User: An exposed strand offers backbone hydrogen bonds, but a binder that pairs with it must also fit the greasy and charged side chains nearby. How does an 88-residue minibinder handle such a site on holo-[acyl-carrier-protein] synthase from the Patescibacteria group?

Target: MNKLKGVGIDIVDVSRFEKFNSKISDPFLKKVFFEKELGYCFSFKNPAPHLAGTFSAKEAVSKALGVKLFPFSEIEIRHGKDGEPVAFHKGKKISVNISITHTDTVAAAIAVA

Starting binder: DDDDDDDDDDELEEIIEKVIEAIREAIEKNPDGFKLVFHENGAEFVITFRPFADPKKRKKTLKVALKEIKAALKTLIKQVKKDKKKDN

Predicted complex (target, then binder):
């Protein structure tokens, strides 16, 4: 039986992250993101949309799992070979499907379990 | 296994439209942010929206976000059904 179990959706304003575009070492970023997540986001010319998208993805995954994992300290977003987002907890892949989208003004993420 | 995805797609479209409508209404009623929780087809949907710094940009940004969310929901829900079908 192929039933949905949970769906998490988060929508965030990219402008909230624009102040961090040159501040990879900012204490807030280190509190919210894992090292690999920051490395990924700051590999782009404009990190803010990617920071917003990753932030939203962590929130969305947590919600899809019924808030069993805290988004910032327990969910790590990594990217597969084709750039697809994948969620990890303590080095183990979480069984959840993720979509991240962003523009210069909005980021949204959906997680489906 | 047979290909009976067409009937599932109609039910999926109804669920997605309900979700998009609920998000649209919640953003309009709660421009400073919201958490929406509801159940549909045995699944729990939890949606959050964080406030925009500039309310004047809300309408344009909302329109873009809802289109992207709708498209992504269609893709992801179909993918989840495929993944669970392979496991069973």
């Amino acid at each position: 039986m192929n039933k949905l179990k949970g769906v998490g959706i988060d929508i965030v304003d990219v402008s909230r992250f624009e102040k961090f575009n040159s501040k990879i070492s900012d204490p807030f970023l280190k509190k919210v993101f894992f090292e690999k997540e920051l490395g990924y986001c700051f590999s782009f010319k404009n990190p803010a949309p990617h920071l917003a998208g990753t932030f939203s993805a962590k929130e969305a995954v947590s919600k899809a799992l019924g808030v069993k994992l805290f988004p910032f300290s327990e969910i790590e977003i990594r990217h597969g070979k084709d750039g697809e987002p994948v969620a990890f907890h303590k080095g183990k892949k979480i069984s959840v499907n993720i979509s991240i989208t962003h523009t210069d003004t909005v980021a949204a993420a959906i997680a489906v379990a | 296994d047979d290909d009976d995805d067409d009937d599932d797609d109609d039910e999926l479209e109804e669920i997605i439209e309900k979700v998009i409508e609920a998000i649209r209404e919640a953003i309009e009623k709660n421009p400073d942010g919201f958490k929406l929780v509801f159940h549909e087809n045995g699944a729990e949907f939890v949606i959050t929206f964080r406030p925009f710094a500039d309310p004047k940009k809300r309408k344009k940004t909302l329109k873009v976000a809802l289109k992207e969310i709708k498209a992504a929901l269609k893709t992801l829900i179909k993918q989840v059904k495929k993944d669970k079908k392979k496991d069973n």

Advisor: Every structure and binding effect here is computed, not measured. The binder's second strand pairs with the target's backbone at K5, V7, I9 and I11. Its second helix covers target residues including V106, A108 and I110, and the intervening loop reaches target D13 and E59. Edits are always to the binder, and each design is compared with the parent sequence, the best so far.

User: Tell me plainly whether A65S helps or harms binding.

Advisor: It harms predicted binding and is dropped. Helix residue A65 rests against target V106, while the serine variant has no reliable placement. A hydroxyl may be costly to bury against valine, whose side chain cannot hydrogen-bond.

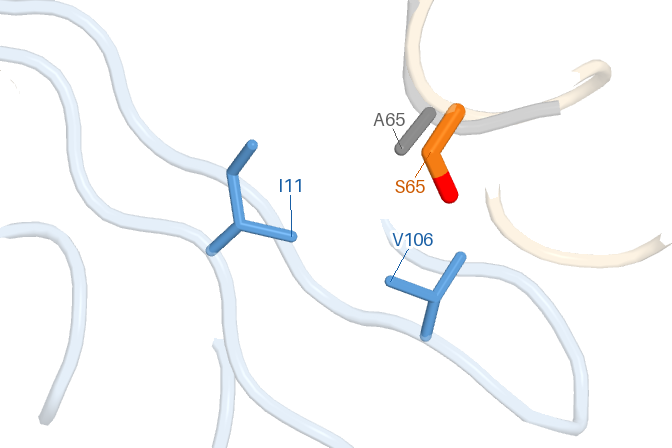
A65S near target I11 and V106, with the old side chain gray, the new one orange and target residues blue. Here and below, any dashes link polar atoms that lie close in one sampled model; the description keeps to bonds found in a majority of the models.

User: Assess whether F45M/E68M damages binding.

Advisor: It does; modelled binding suffers badly, so the parent sequence stays. Strand residue F45 meets target V7, and helix residue E68 meets target T101. With both methionines, the binder's position becomes uncertain, and neither edit can be blamed alone.

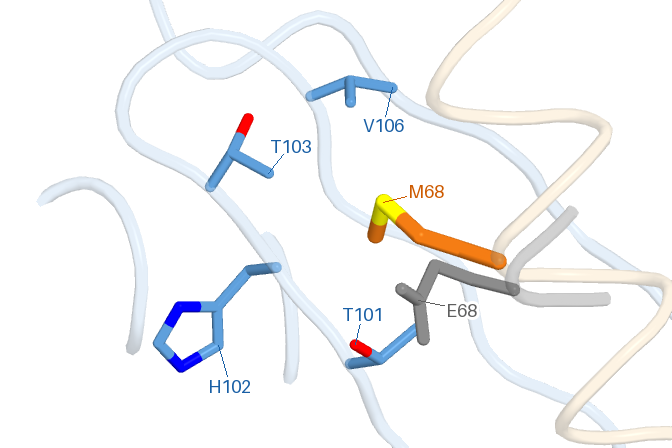
E68M near target T101, H102, T103 and V106.

User: Does V46N/K85R reduce affinity?

Advisor: No, predicted affinity seems steady, and neither edit is kept. Like valine, N46 pairs with target V7 and I9 through its backbone and touches target K63, which may explain the tolerance. Binder position 85 loses only a glancing contact with target N2.

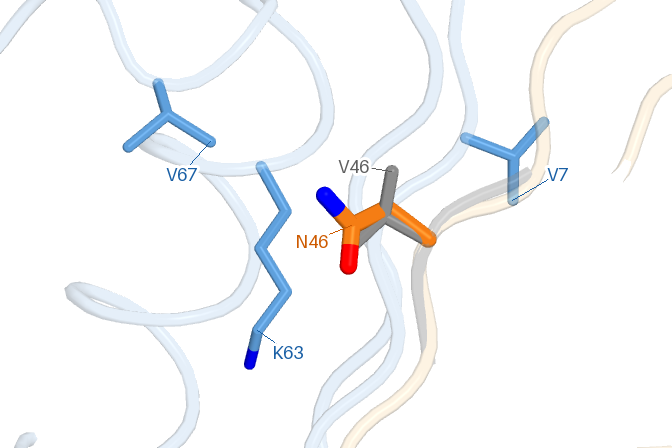
V46N near target V7, K63 and V67.

User: Classify R50D/L76Y as affinity-enhancing, affinity-reducing or neutral.

Advisor: Affinity-reducing in the prediction, so it is discarded. Loop residue R50 forms a salt bridge with target E59, and helix residue L76 nestles against target N97, I98, S99, I110 and V112. Aspartate could repel that glutamate and tyrosine could crowd the helix, but no trustworthy pose emerges to check either idea.

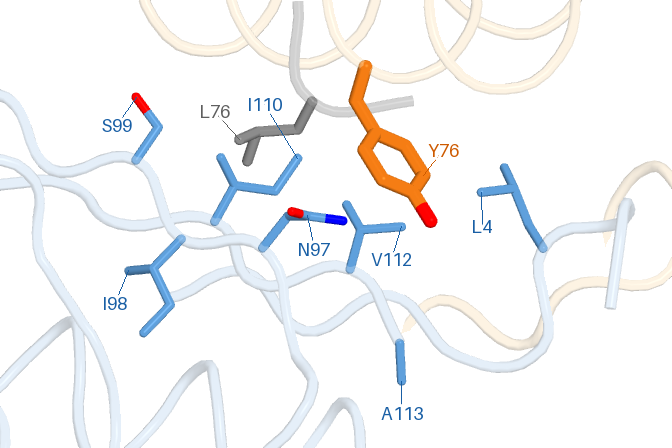
L76Y near target N97, S99, I110 and V112.

User: What's D6A/E44R likely to do to binding?

Advisor: Likely enhance it, the predictions say, and both edits enter the parent sequence. Position 6, in the binder's first helix, has no lasting target contact either way. Strand position 44 keeps its backbone bond to target V7 but loses that to target K5. These contacts don't explain the gain, though shedding negative charge may suit the target's nearby lysines.

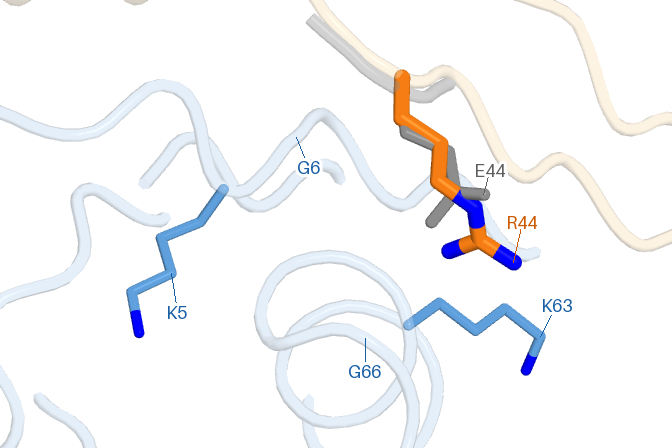
E44R near target K5, G6, K63 and G66.

User: Does L73R/D83H help or harm?

Advisor: It harms computed binding and is set aside. Helix residue L73 lies on target I9 and I110, whereas binder D83 has no regular partner. The variant finds no dependable pose. Burying arginine's charge among isoleucines is a plausible cause, though the edits aren't separated.

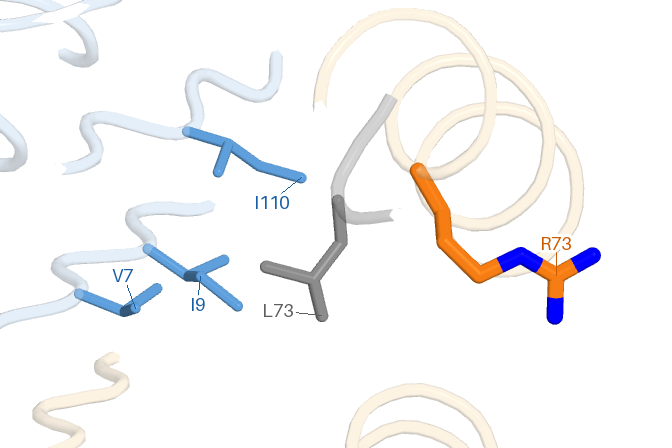
L73R near target V7, I9 and I110.

User: Assess whether F45V damages binding.

Advisor: It doesn't; predicted binding improves, and V45 is carried forward. Valine still covers target V7. Along the helix, E68 gains target T103 and A72 gains target S99 and T101, while I69 and L73 lose some isoleucine contacts. A smaller, strand-favoring side chain may let the helix settle differently.

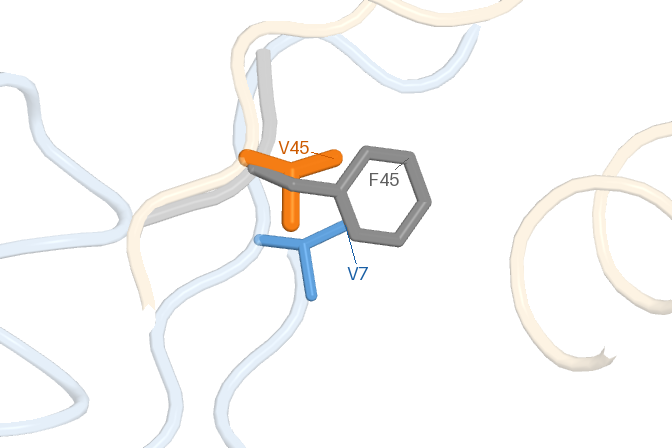
F45V beside target V7.

User: Does E68D/I69H reduce affinity?

Advisor: Yes, expected affinity falls sharply, and the parent sequence stands. Binder E68 hydrogen-bonds to target T101, and its helix neighbor I69 contacts target I11 and A108. The variant cannot be placed with confidence. Aspartate may be too short, histidine too polar, or both.

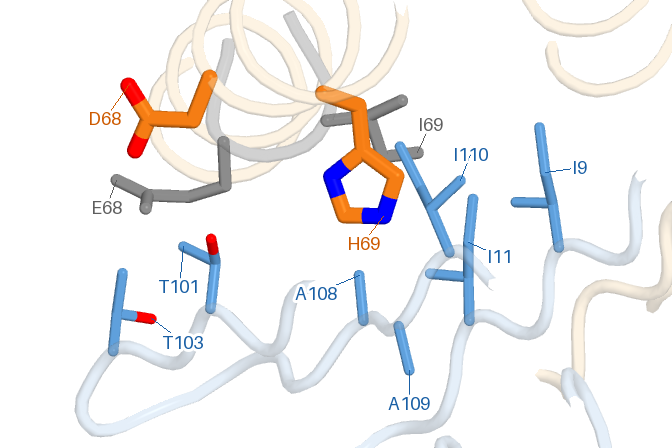
E68D/I69H near target I11, T101, T103 and A108.

User: How would you classify L12F/I47R?

Advisor: Strongly affinity-reducing, as modelled, so neither edit survives. L12 in the binder's first helix touches target L4, and strand residue I47 sits on target I9. No convincing complex forms afterward. Arginine may put a charge into the greasy seam between the strands, and phenylalanine's bulk could also contribute.

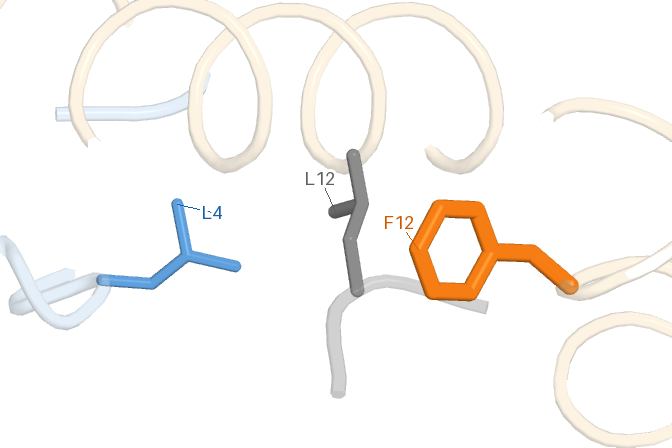
L12F near target L4, with the variant laid onto the earlier design's pose.

User: What's F49I/T61N likely to do?

Advisor: It is predicted to enhance binding, and both edits are kept. Strand position 49 still meets target I11, and helix position 61 still grazes target T105 and V106. Binder F52 gains target I11, but binder T48 loses its hydrogen bond to target D10. Isoleucine's preference for strands may help, though the contacts give no clear explanation.

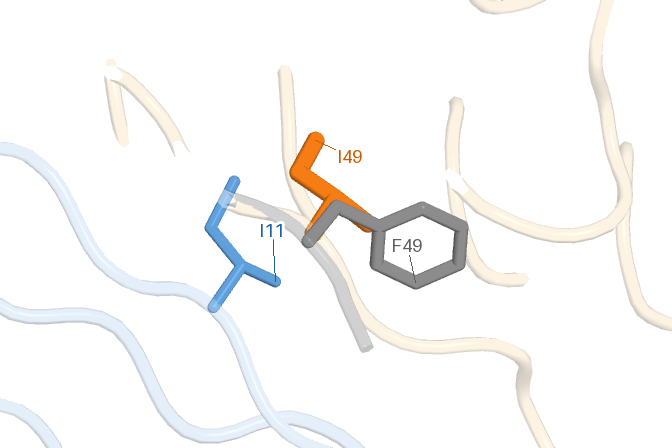
F49I beside target I11.

User: Plainly, does I77M help or harm?

Advisor: Neither, really, in the prediction, so I77 stays. In this background, neither side chain at that helix position holds a target contact, which probably leaves little to gain or lose.

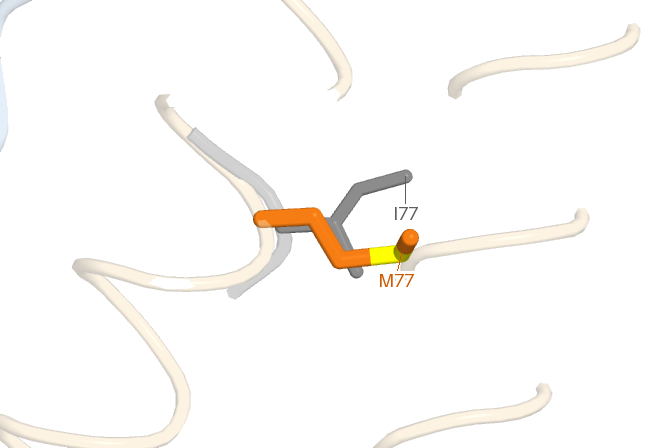
I77M, with no target residue close enough to draw.

User: Assess whether Q79V/K84R damages binding.

Advisor: It doesn't; computed binding is stable, and the parent sequence is unchanged. Late in the second helix, position 79 skims target N97 before and after, and R84 newly brushes target N2. Such marginal contacts seem to matter little.

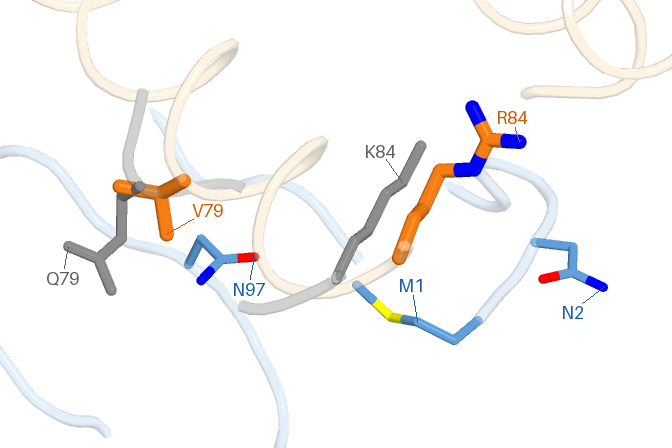
Q79V/K84R near target M1, N2 and N97.

User: Does V46A reduce affinity?

Advisor: No, modelled affinity seems steady, and this design isn't adopted. Alanine preserves the backbone bonds to target V7 and I9 and the contact with target K63. As with asparagine, the backbone appears to do most of the work.

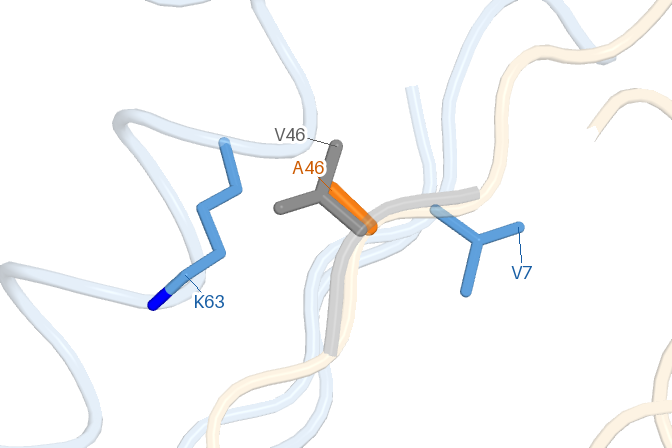
V46A near target V7 and K63.

User: Classify R50H by its effect on affinity.

Advisor: Affinity-enhancing, by prediction, and H50 joins the parent sequence. Arginine pairs with target E59 but also sits near the positive target R16. Histidine gives up that salt bridge, hydrogen-bonds to target D10, pairs with the backbone of target I11 and leans against target V12 and F55. A compact, mostly neutral ring may fit this patch of mixed charges better.

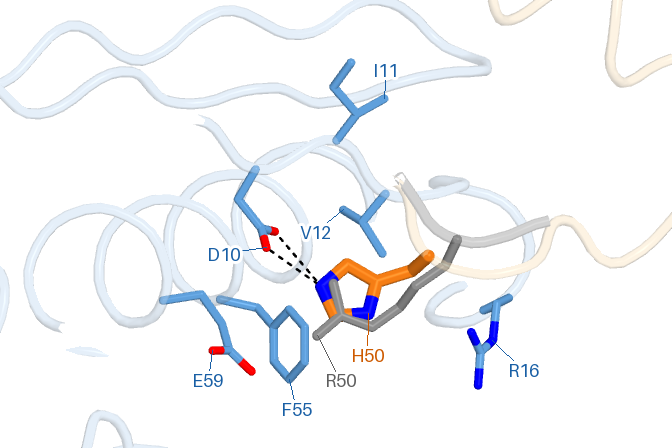
R50H among target D10, I11, V12, R16, F55 and E59.

User: What's A72S likely to do to binding?

Advisor: Likely nothing, as computed, so alanine remains. This helix residue only skims target S99 and I110, whereas serine hydrogen-bonds to that S99. The new bond may merely repay the cost of taking the hydroxyl out of water.

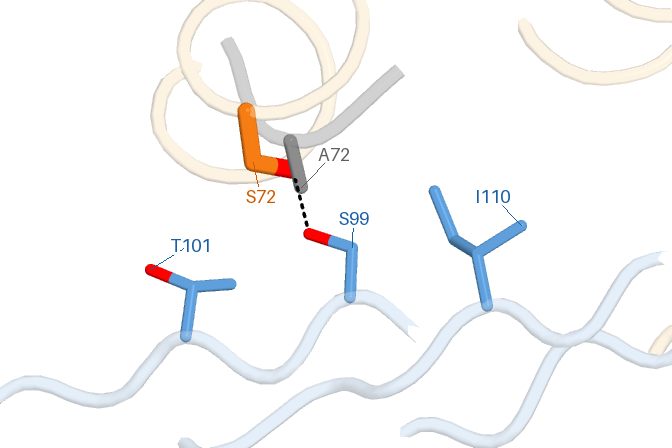
A72S near target S99, T101 and I110.

User: Tell me whether I49L/I69F helps or harms.

Advisor: It harms predicted binding and is rejected. Binder L49 retains target I11. Binder I69 touches target I11 and A108, while F69 spreads over target I9, T101, A108, A109 and I110, and binder E68 loses its hydrogen bond to T101. The ring may displace a useful neighbor despite touching more, although leucine could share the blame.

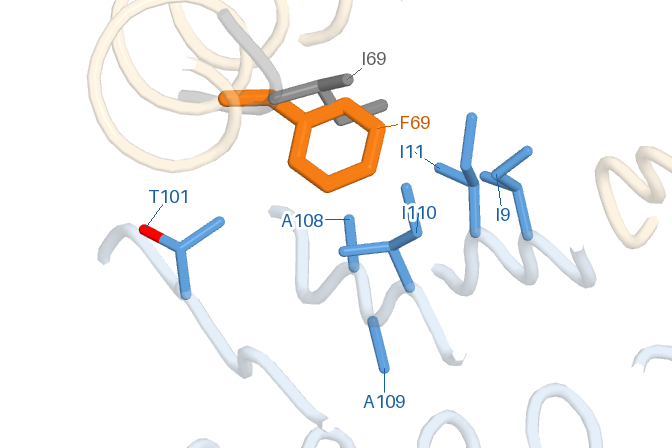
I69F near target I9, I11, T101, A108 and I110.

User: Assess whether V46A/L76A damages binding.

Advisor: It doesn't; modelled binding improves, and both edits are carried forward. Binder A46 keeps its strand pairing, while position 76 shrinks from a broad footprint to target I110 alone. Elsewhere, binder I23 reaches target I11, and binder R44 bonds to the backbone of target K63. V46A alone is neutral in an earlier background, which points toward L76A, perhaps because it lets the helix seat more comfortably.

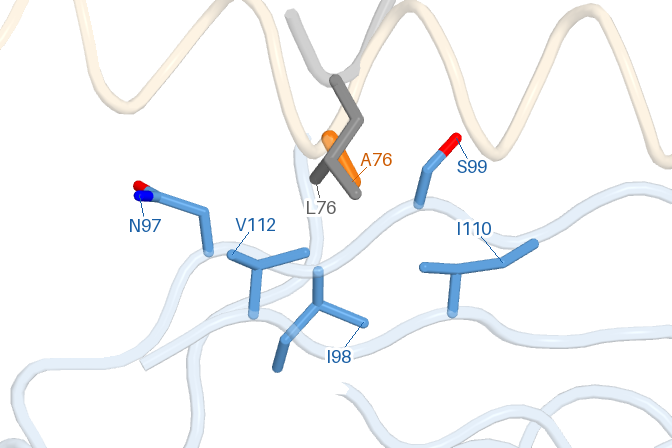
L76A near target N97, I98, S99, I110 and V112.

User: Does A72G/D83E reduce affinity?

Advisor: Yes, predicted affinity seems to decrease, so both are dropped. In this parent sequence, A72 touches target T101 and makes a backbone hydrogen bond with target S99; glycine only grazes target S99 and I110. Binder E83 turns a faint contact with target N97 into a hydrogen bond. Glycine's flexibility and missing methyl may outweigh that gain.

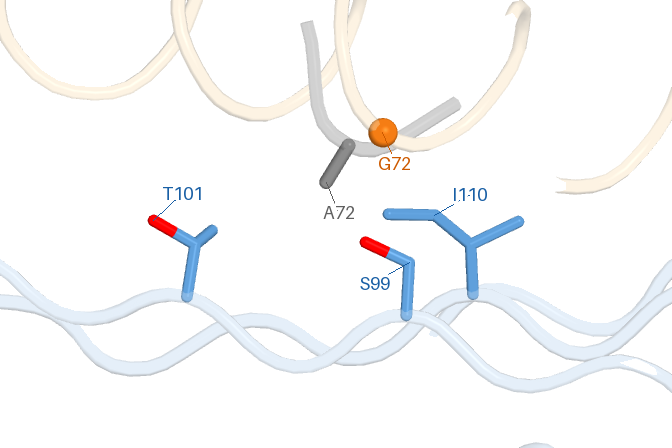
A72G near target S99, T101 and I110.

User: Is D8Y/L73N affinity-enhancing, affinity-reducing or neutral?

Advisor: Severely affinity-reducing in the prediction, and the parent sequence holds. In the first helix, position 8 trades a slight touch on target N2 for packing against target L4. Binder position 73 nearly loses target I110. Together with the L73R design, this suggests a need for a nonpolar side chain there, though neither design isolates it.

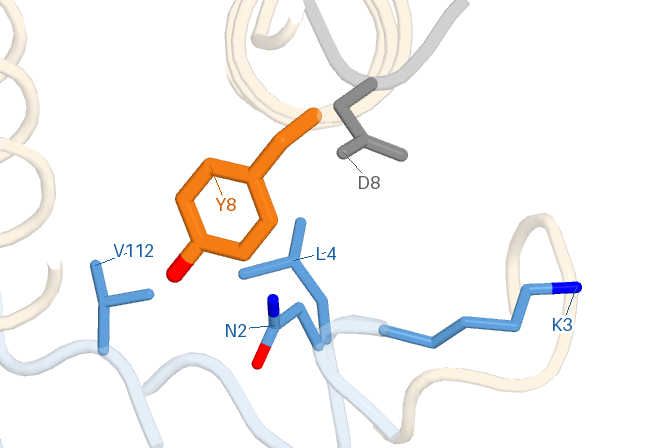
D8Y near target N2, K3, L4 and V112, with the old binder laid onto the new pose.

User: Which design is best overall?

Advisor: The one carrying D6A/E44R/F45V/V46A/F49I/R50H/T61N/L76A. Its predicted binding is far better than the starting binder's, and its interface is modelled with confidence.

Final binder: DDDDDADDDDELEEIIEKVIEAIREAIEKNPDGFKLVFHENGARVAITIHPFADPKKRKKNLKVALKEIKAALKTAIKQVKKDKKKDN

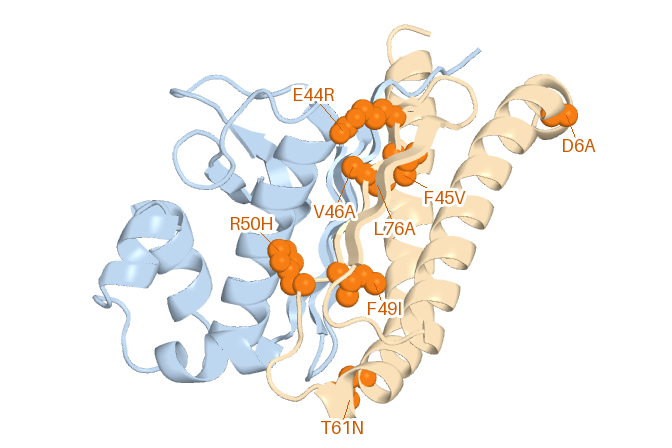
The final complex, with the target pale blue, the binder pale orange and side chains that differ from the start as orange spheres.

User: What does this target want from a binder?

Advisor: The predictions favor a strand whose backbone, at binder positions 44, 46, 48 and 50, pairs with the target from K5 to I11. Between these, branched nonpolar V45, I47 and I49 cover target V7, I9 and I11. Binder position 46 accepts valine, asparagine or alanine, while position 50 does better with histidine against target D10, V12 and F55 than with a salt-bridging arginine.

On the binder's helix, they favor aliphatic I69 and L73 over target I11, A108 and I110, glutamate at 68 beside target T101, and small residues elsewhere: alanine at 65 and 76, and alanine or serine at 72.

They disfavor serine at binder position 65. Judging from paired edits, so less certainly, they also argue against charged or polar residues at 47, 69 and 73, aromatic bulk at 69 and 76, aspartate at 50 and glycine at 72.